# Designing an antibody Fv against a bacterial glutaredoxin domain-containing protein

Let us begin with a glutamate on a helix of our target, a bacterial glutaredoxin domain-containing protein. In the starting model, three antibody side chains converged on it, two of them forming salt bridges. Every structure and binding outcome here came from prediction, and none was measured.

The target sequence: MQITAYLKPTCGWSRSVRETLSRYDLCYEDKNIHIPDNYAEMVTKSGQPLSPCVEIDGEMLADIDGQELEDYLLRTDNHISVKQ

The starting antibody: VH: QVQLVQSGAEVKKPGASVKVSCKASGYIFTDNNISWVRQAPGQGIEWMGWIRGLRGKTNYAQKVQGRVTMTTDRSTSTAYMDLRSLRSDDTAVYYCARTPWFISTKDPSPYNDRVWGQGTTVTVSS VL: DVVMTQSPLSLPVTLGQPASISCRSSQSFLDPVLPNLINWFQQRPGQSPRRLIYKGSIRSSGVPDRFSGSGSGTDFTLKISRVEAEDVGFYYCMQSLYSPKTFGGGTKVEIK

Co-folded model of the target and the binder:
């Protein structure tokens, strides 16, 4: 499982994402979006300006919090594979 | 088929409230946001906000903040937009639109497309 | 709020000829590493809007190749290379980089 998280250092929503990833013992790349290149990467991949965003195995979860990330991780039906 | 079916037209007096429904089918409701926009007669389109199907996270346009409440019912795959303290300048066609809150970064193909409901005419007159 | 100004407001066109619609924003999209979060919508008579273009230049599913989007900074353009009868209707730009999301006032495309 490859995970990249686009986060702010001090935001409560970013903290909630880090806490969820830690609780599930998941390794991830933490990209600080106060760095302009990281912010641009997030916006390019997600198509929208709001954080946090988390990329998991080529799926970009846009504008989420830790609870929404947890709900995604616990799903029995892997919606990552849903194609339209 | 992905479909969004909205409730029927409403005629209201100033000061009343209106609640427009948007029933979704053909996709996983919790994987998507429902955005709400409106179009006044002879005018452009105005964004009102969105609600996420997963847990009901909302983002409202500042212009309608305090007068709008968006909700969802996951069991019926239905989103609602409740606009209170109606004024004559709230007369518009109201649309819901689906937007995924996650996207594939490996397949830039068209599944990111927004699907719109048919619109709900709300008329506010004294 | 970011103001999106479209021109022209009315665009009479001849079938088979090109058409061009301009959209100007009150805020610059000049950061060279950020995508242009500019969308273009089509609203045919009596129908709900549909998205034609997102991220400035990417066509949505089912949108013919005759539609293209371009631009940077404050100036953005939707082009129709060969206008067809089904292209009649209103066209709107929308920016989604700055909060709140804002639409242009629209351009009415009609066949001469």
């Amino acid at each position: 499982m490859q995970i990249t998280a686009y986060l702010k250092p001090t935001c409560g929503w970013s903290r909630s994402v880090r806490e969820t990833l830690s609780r599930y013992d998941l390794c991830y790349e933490d990209k600080n979006i106060h760095i302009p290149d990281n912010y641009a990467e997030m916006v390019t991949k997600s198509g929208q300006p709001l954080s946090p965003c988390v990329e998991i195995d080529g799926e970009m979860l846009a504008d989420i919090d830790g609870q929404e990330l947890e709900d995604y991780l616990l799903r029995t039906d892997n919606h990552i594979s849903v194609k339209q | 088929q992905v479909q969004l079916v909205q409730s029927g037209a409403e005629v209201k007096k100033p000061g009343a409230s209106v609640k427009v429904s948007c029933k979704a089918s053909g996709y996983i409701f919790t994987d998507n946001n429902i955005s709400w926009v409106r179009q006044a007669p002879g005018q452009g389109i105005e964004w009102m906000g969105w609600i996420r199907g997963l847990r009901g996270k909302t983002n409202y346009a500042q212009k309608v903040q305090g007068r709008v409440t968006m909700t969802t019912d996951r069991s019926t795959s239905t989103a609602y937009m409740d606009l209170r303290s109606l004024r004559s300048d709230d007369t518009a066609v109201y649309y819901c639109a689906r937007t995924p809150w996650f996207i594939s970064t490996k397949d830039p193909s068209p599944y990111n497309d927004r699907v719109w409901g048919q619109g709900t005419t709300v008329t506010v007159s004294s | 709020d970011v103001v999106m100004t479209q021109s022209p407001l009315s665009l009479p066109v001849t079938l088979g000829q090109p058409a061009s619609i301009s959209c100007r924003s009150s805020q610059s999209f000049l950061d060279p590493v950020l995508p242009n979060l500019i969308n273009w919508f089509q609203q045919r008579p009596g129908q709900s809007p549909r998205r034609l273009i997102y991220k400035g230049s990417i066509r949505s599913s089912g949108v013919p190749d005759r539609f293209s989007g371009s631009g940077s900074g404050t100036d953005f353009t939707l082009k129709i290379s060969r206008v067809e009868a089904e292209d009649v209707g209103f066209y709107y730009c929308m920016q989604s980089l700055y909060s709140p999301k804002t639409f242009g006032g629209g351009t009415k495309v009609e066949i001469k």

Numbering runs sequentially along each chain, without an antibody scheme. Antibody residues are marked heavy-chain or light-chain, and the rest belong to the target.

Our glutamate was E68. With D63 and D71, it formed an acidic patch facing heavy-chain R52, R55 and K57 in CDR-H2. CDR-H3 made backbone hydrogen bonds to G58, M60 and A62, while CDR-L1 rested on the helix bearing Y39, A40 and V43.

Variant 1. Heavy-chain L54R, K57I and I103F were compared with the starting design, and predicted binding was worse. Heavy-chain L54 had packed against E68 and D71, heavy-chain K57 had formed salt bridges with D63 and E68, and heavy-chain I103 had touched S46. The variant could not be placed reliably. Losing the lysine's charge may have mattered, but no swap was isolated.

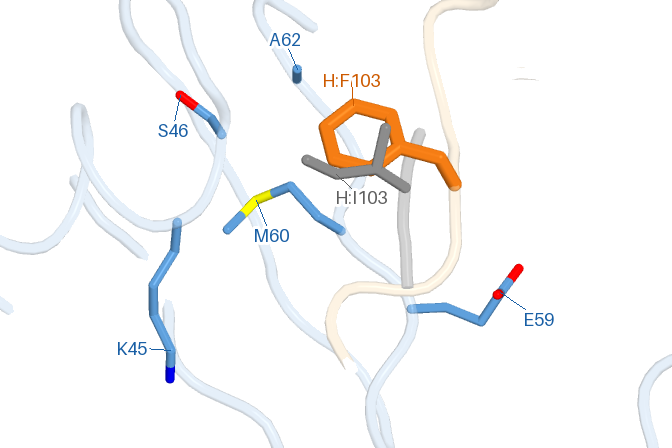
Heavy-chain I103F near S46 and M60, with the old side chain gray, the new one orange and target residues blue. These views use one predicted model apiece and draw its polar contacts as dashes; some don't hold up in repeat predictions, and the text doesn't count them.

Variant 2. With heavy-chain R55V and R98K in place, the antibody was predicted to underperform the starting design. Heavy-chain R55 had lain against Q67 and paired with D71, whereas heavy-chain R98 had no consistent contact. The new pose was uncertain, but valine cannot form a salt bridge, which suggested a cause.

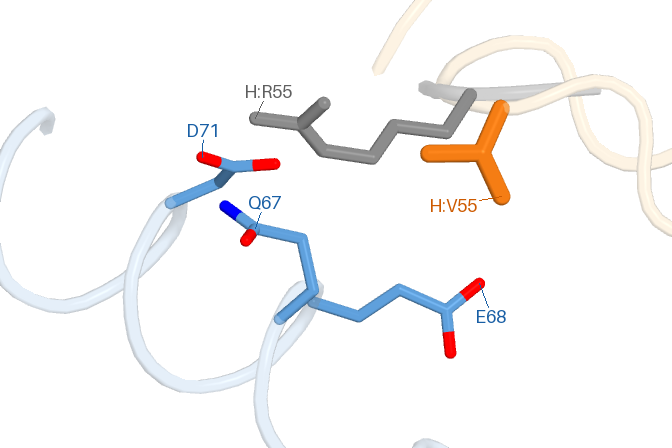
Heavy-chain R55V beside Q67, E68 and D71.

Variant 3. For heavy-chain R52E and Y111Q with light-chain S96E, computed affinity declined steeply. Heavy-chain R52 had paired with E68 and hydrogen-bonded to the backbone of A62 and D63, while the other two positions made little or no contact. No dependable pose emerged, though a glutamate facing this acidic patch would probably be repelled.

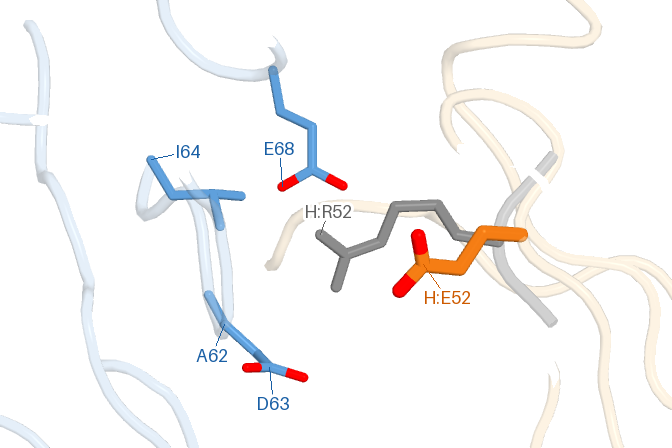
Heavy-chain R52E beside A62, D63 and E68.

Variant 4. With heavy-chain I28H, R52N and F102Y, the modelled grip was far worse. Heavy-chain I28 had grazed R75, and heavy-chain F102 had rested on E59 and L61. The new contacts were unresolved. Heavy-chain R52 had now given way to a neutral residue, hinting that its reach and positive charge were themselves valuable.

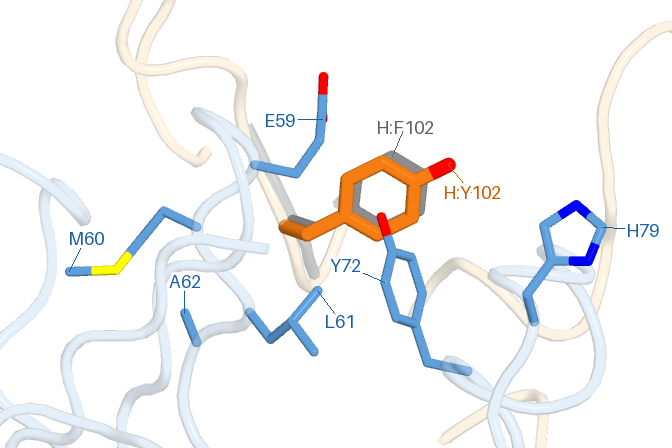
Heavy-chain F102Y near E59, L61 and Y72.

Variant 5. Grafting heavy-chain K57V and I103D onto the starting design greatly loosened its predicted grip, leaving no trustworthy pose. Valine could not replace the lysine's salt bridges. The aspartate put a charge where isoleucine had hydrogen-bonded to M60, backbone to backbone, and stripping water from that charge may have been costly.

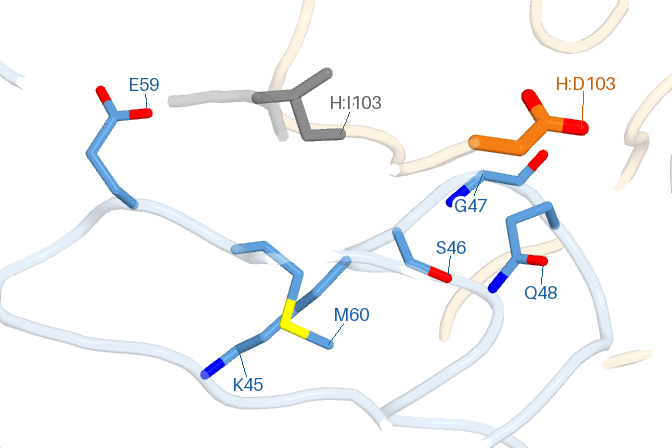
Heavy-chain I103D, laid onto the earlier design's pose, near S46, E59 and M60.

Variant 6. The variant carrying heavy-chain D31L and K106R was predicted to bind worse than the starting design. Heavy-chain D31 in CDR-H1 had formed a salt bridge with R75, and heavy-chain K106 had leaned on G58. Its placement was uncertain, but erasing a charge pair seemed the more drastic change.

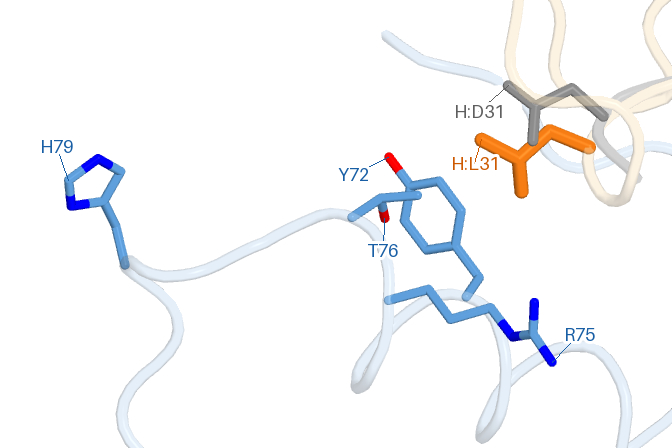
Heavy-chain D31L near Y72, R75 and T76.

Variant 7. With heavy-chain I28K and T105N in place, predicted binding roughly matched the starting design, which remained the best design so far. The lysine gained a salt bridge with D77 but sat near the positive R75. The asparagine kept threonine's hydrogen bonds to G58 while losing contact with K45, E55 and M60. Gains and losses may have cancelled.

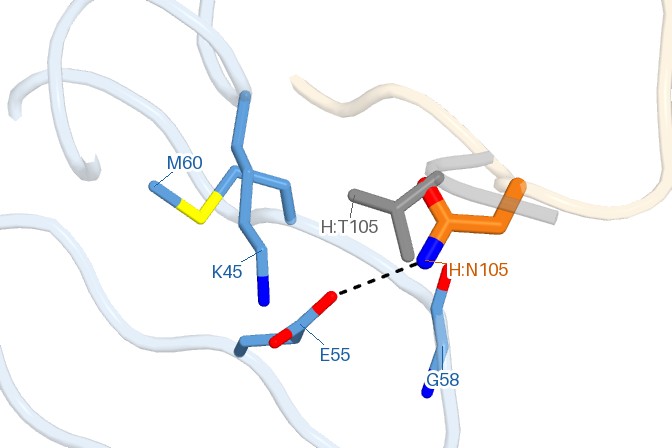
Heavy-chain T105N among K45, E55, G58 and M60.

Variant 8. For heavy-chain T30V and F102Y with light-chain L97I, computed affinity hardly moved, and the swaps were not kept. The tyrosine covered E59 and L61 as phenylalanine had, the valine only brushed R75, and the isoleucine kept a glancing contact with P49. This made the tyrosine an unlikely culprit in variant 4.

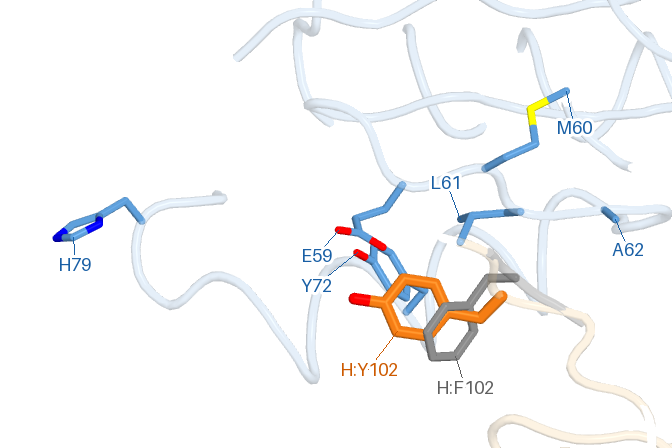
Heavy-chain F102Y alongside E59, L61 and Y72.

Variant 9. With heavy-chain K57R and light-chain V33I, the antibody was predicted to grip better, and it became the best design so far. Arginine preserved the salt bridges to D63 and E68 and the hydrogen bond to the D63 backbone. It also reached W13, whose aromatic ring suits a flat, positive guanidinium group. The larger isoleucine kept A40 and added P36, while heavy-chain T105 slipped off K45. Either swap could have supplied the gain.

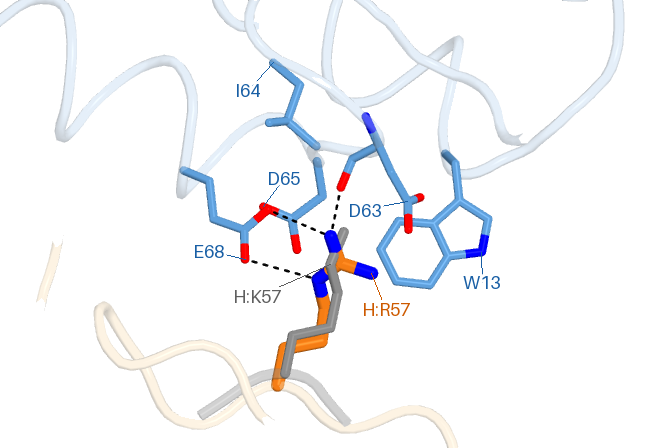
Heavy-chain K57R beside W13, D63 and E68.

Variant 10. Adding heavy-chain L54W, N59S and Y111W to the best design so far loosened its modelled grip. Heavy-chain W54 hydrogen-bonded to D71 but gave up leucine's packing against E68. The serine lost a faint contact with L50, and heavy-chain W111 just skimmed G47. Perhaps the bulky ring fitted less well beside E68, though the contacts did not settle it.

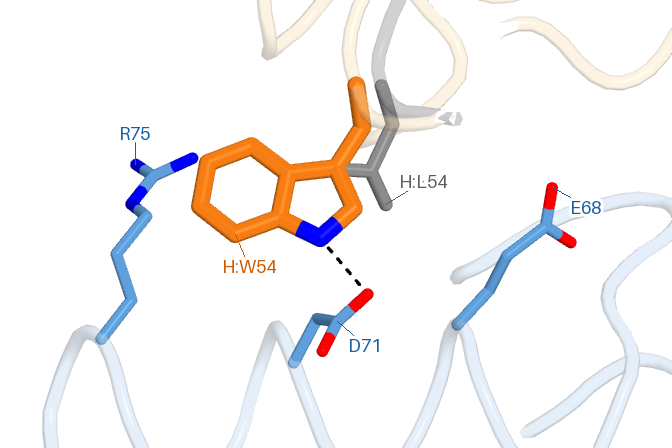
Heavy-chain L54W near E68, D71 and R75.

Variant 11. Heavy-chain I28K, D31T and I103L were weighed against the best design so far, and predicted binding was far worse. The threonine lost the salt bridge to R75, while the lysine brought positive charge close to that arginine. The leucine kept the backbone bond to M60. The same lysine had been tolerated in variant 7, so losing the neighbouring aspartate may have left its repulsion unopposed.

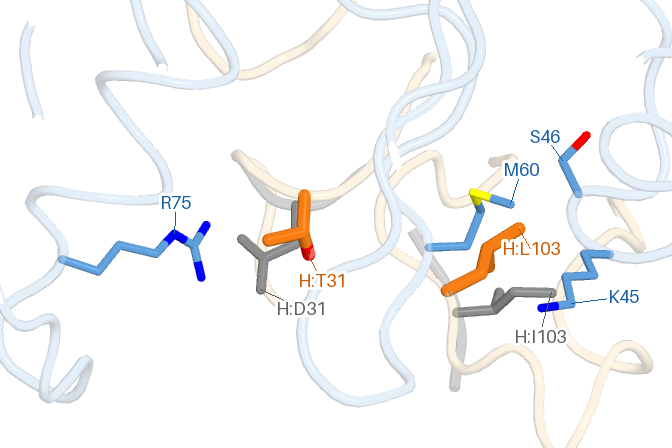
Heavy-chain I103L and D31T with S46, M60 and R75.

Variant 12. With heavy-chain K106R and light-chain L37K in place, predicted binding fell far below the best design so far. Light-chain L37 had nestled against V43, G47 and Q48, an uncharged surface that probably suited lysine poorly. No reliable pose confirmed this, and heavy-chain K106R, also present in variant 6, could have shared the blame.

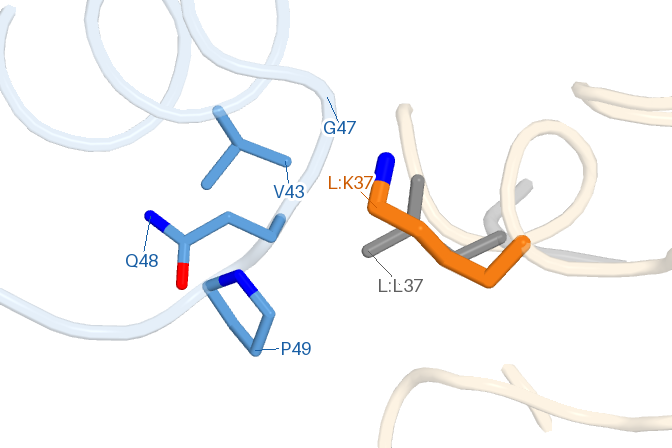
Light-chain L37K near V43, G47 and Q48.

Variant 13. For heavy-chain R57M and light-chain L34M, computed affinity dropped sharply, and the pose was unresolved. Light-chain L34 had covered Y39, A40 and V43, but methionine at least remained hydrophobic there. Opposite D63 and E68 it removed a positive charge, echoing variants 1 and 5.

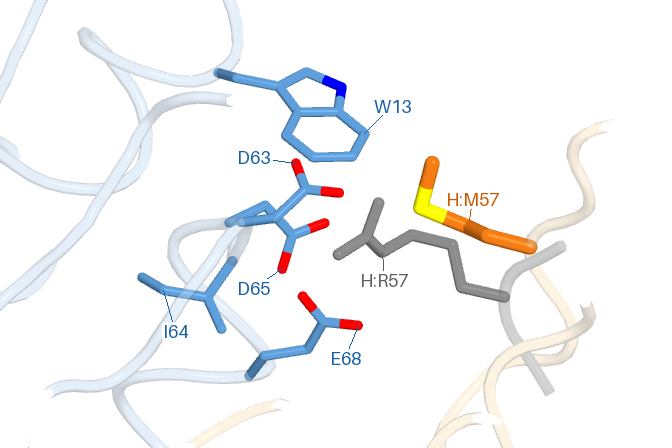
Heavy-chain R57M beside W13, D63 and E68.

Variant 14. With heavy-chain F102I and I103V and light-chain L34D, the predicted grip was far better, and all three swaps were carried forward. Heavy-chain I102 retained E59 and L61 and added Y72, while heavy-chain V103 kept the backbone bond to M60. Both are beta-branched and favor an extended backbone, which may have helped CDR-H3 pair with the target's strand. The light-chain aspartate gave up leucine's helix contacts, so the contacts alone did not explain so large a gain.

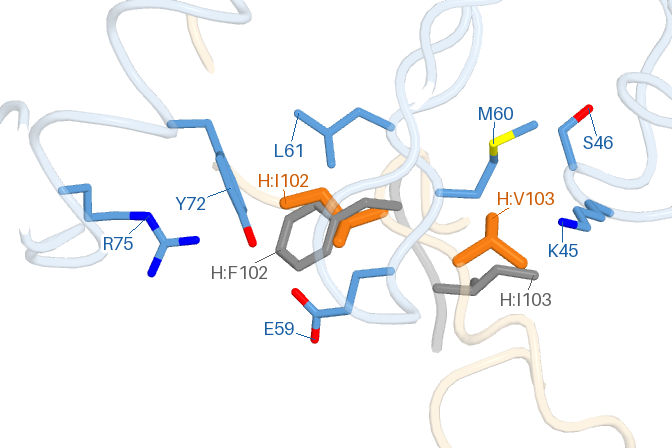
Heavy-chain F102I and I103V along E59, M60 and L61, near Y72.

Variant 15. Grafting heavy-chain I102V and light-chain P35L onto the best design so far improved its predicted grip, and both were kept. The valine held E59 and Y72 but released L61. Where proline had touched only V43, the leucine covered Y39, A40 and V43, the surface that light-chain L34 had vacated. Refilling it plausibly helped, although neither swap was tested alone.

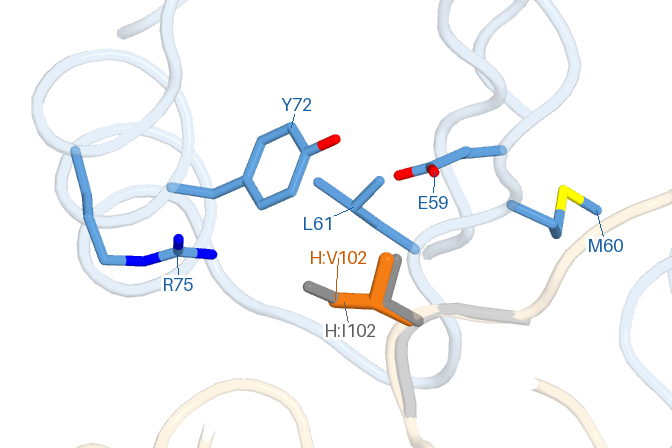
Heavy-chain I102V near E59, L61 and Y72.

Variant 15 was the overall best, with a confidently modelled interface and far better predicted binding than the start. It carried heavy-chain K57R, F102V and I103V, and light-chain V33I, L34D and P35L.

The final antibody: VH: QVQLVQSGAEVKKPGASVKVSCKASGYIFTDNNISWVRQAPGQGIEWMGWIRGLRGRTNYAQKVQGRVTMTTDRSTSTAYMDLRSLRSDDTAVYYCARTPWVVSTKDPSPYNDRVWGQGTTVTVSS VL: DVVMTQSPLSLPVTLGQPASISCRSSQSFLDPIDLNLINWFQQRPGQSPRRLIYKGSIRSSGVPDRFSGSGSGTDFTLKISRVEAEDVGFYYCMQSLYSPKTFGGGTKVEIK

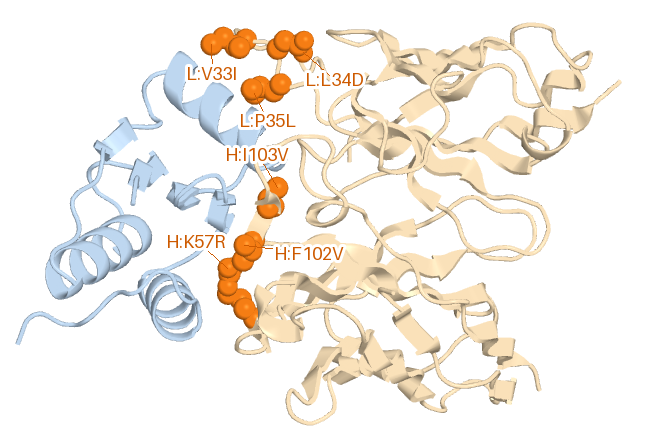
The whole final complex, with the target pale blue, the antibody pale orange and side chains that differ from the start as orange spheres.

So what did this target want? Swaps always came in groups, so these lessons are inferences. The predictions favored arginines at heavy-chain 52, 55 and 57 facing D63, E68 and D71, with leucine at heavy-chain 54 and aspartate at heavy-chain 31 opposite R75. Along the strand, they favored backbone pairing through heavy-chain W101, which was never varied, and heavy-chain 103 and 105, with compact beta-branched side chains at heavy-chain 102 and 103. Around the helix bearing A40 and V43, they favored aliphatic side chains at light-chain 33, 35 and 37. They argued against neutralizing or reversing the CDR-H2 charges, removing the partner of R75 and, less certainly, putting charge at heavy-chain 103 or light-chain 37.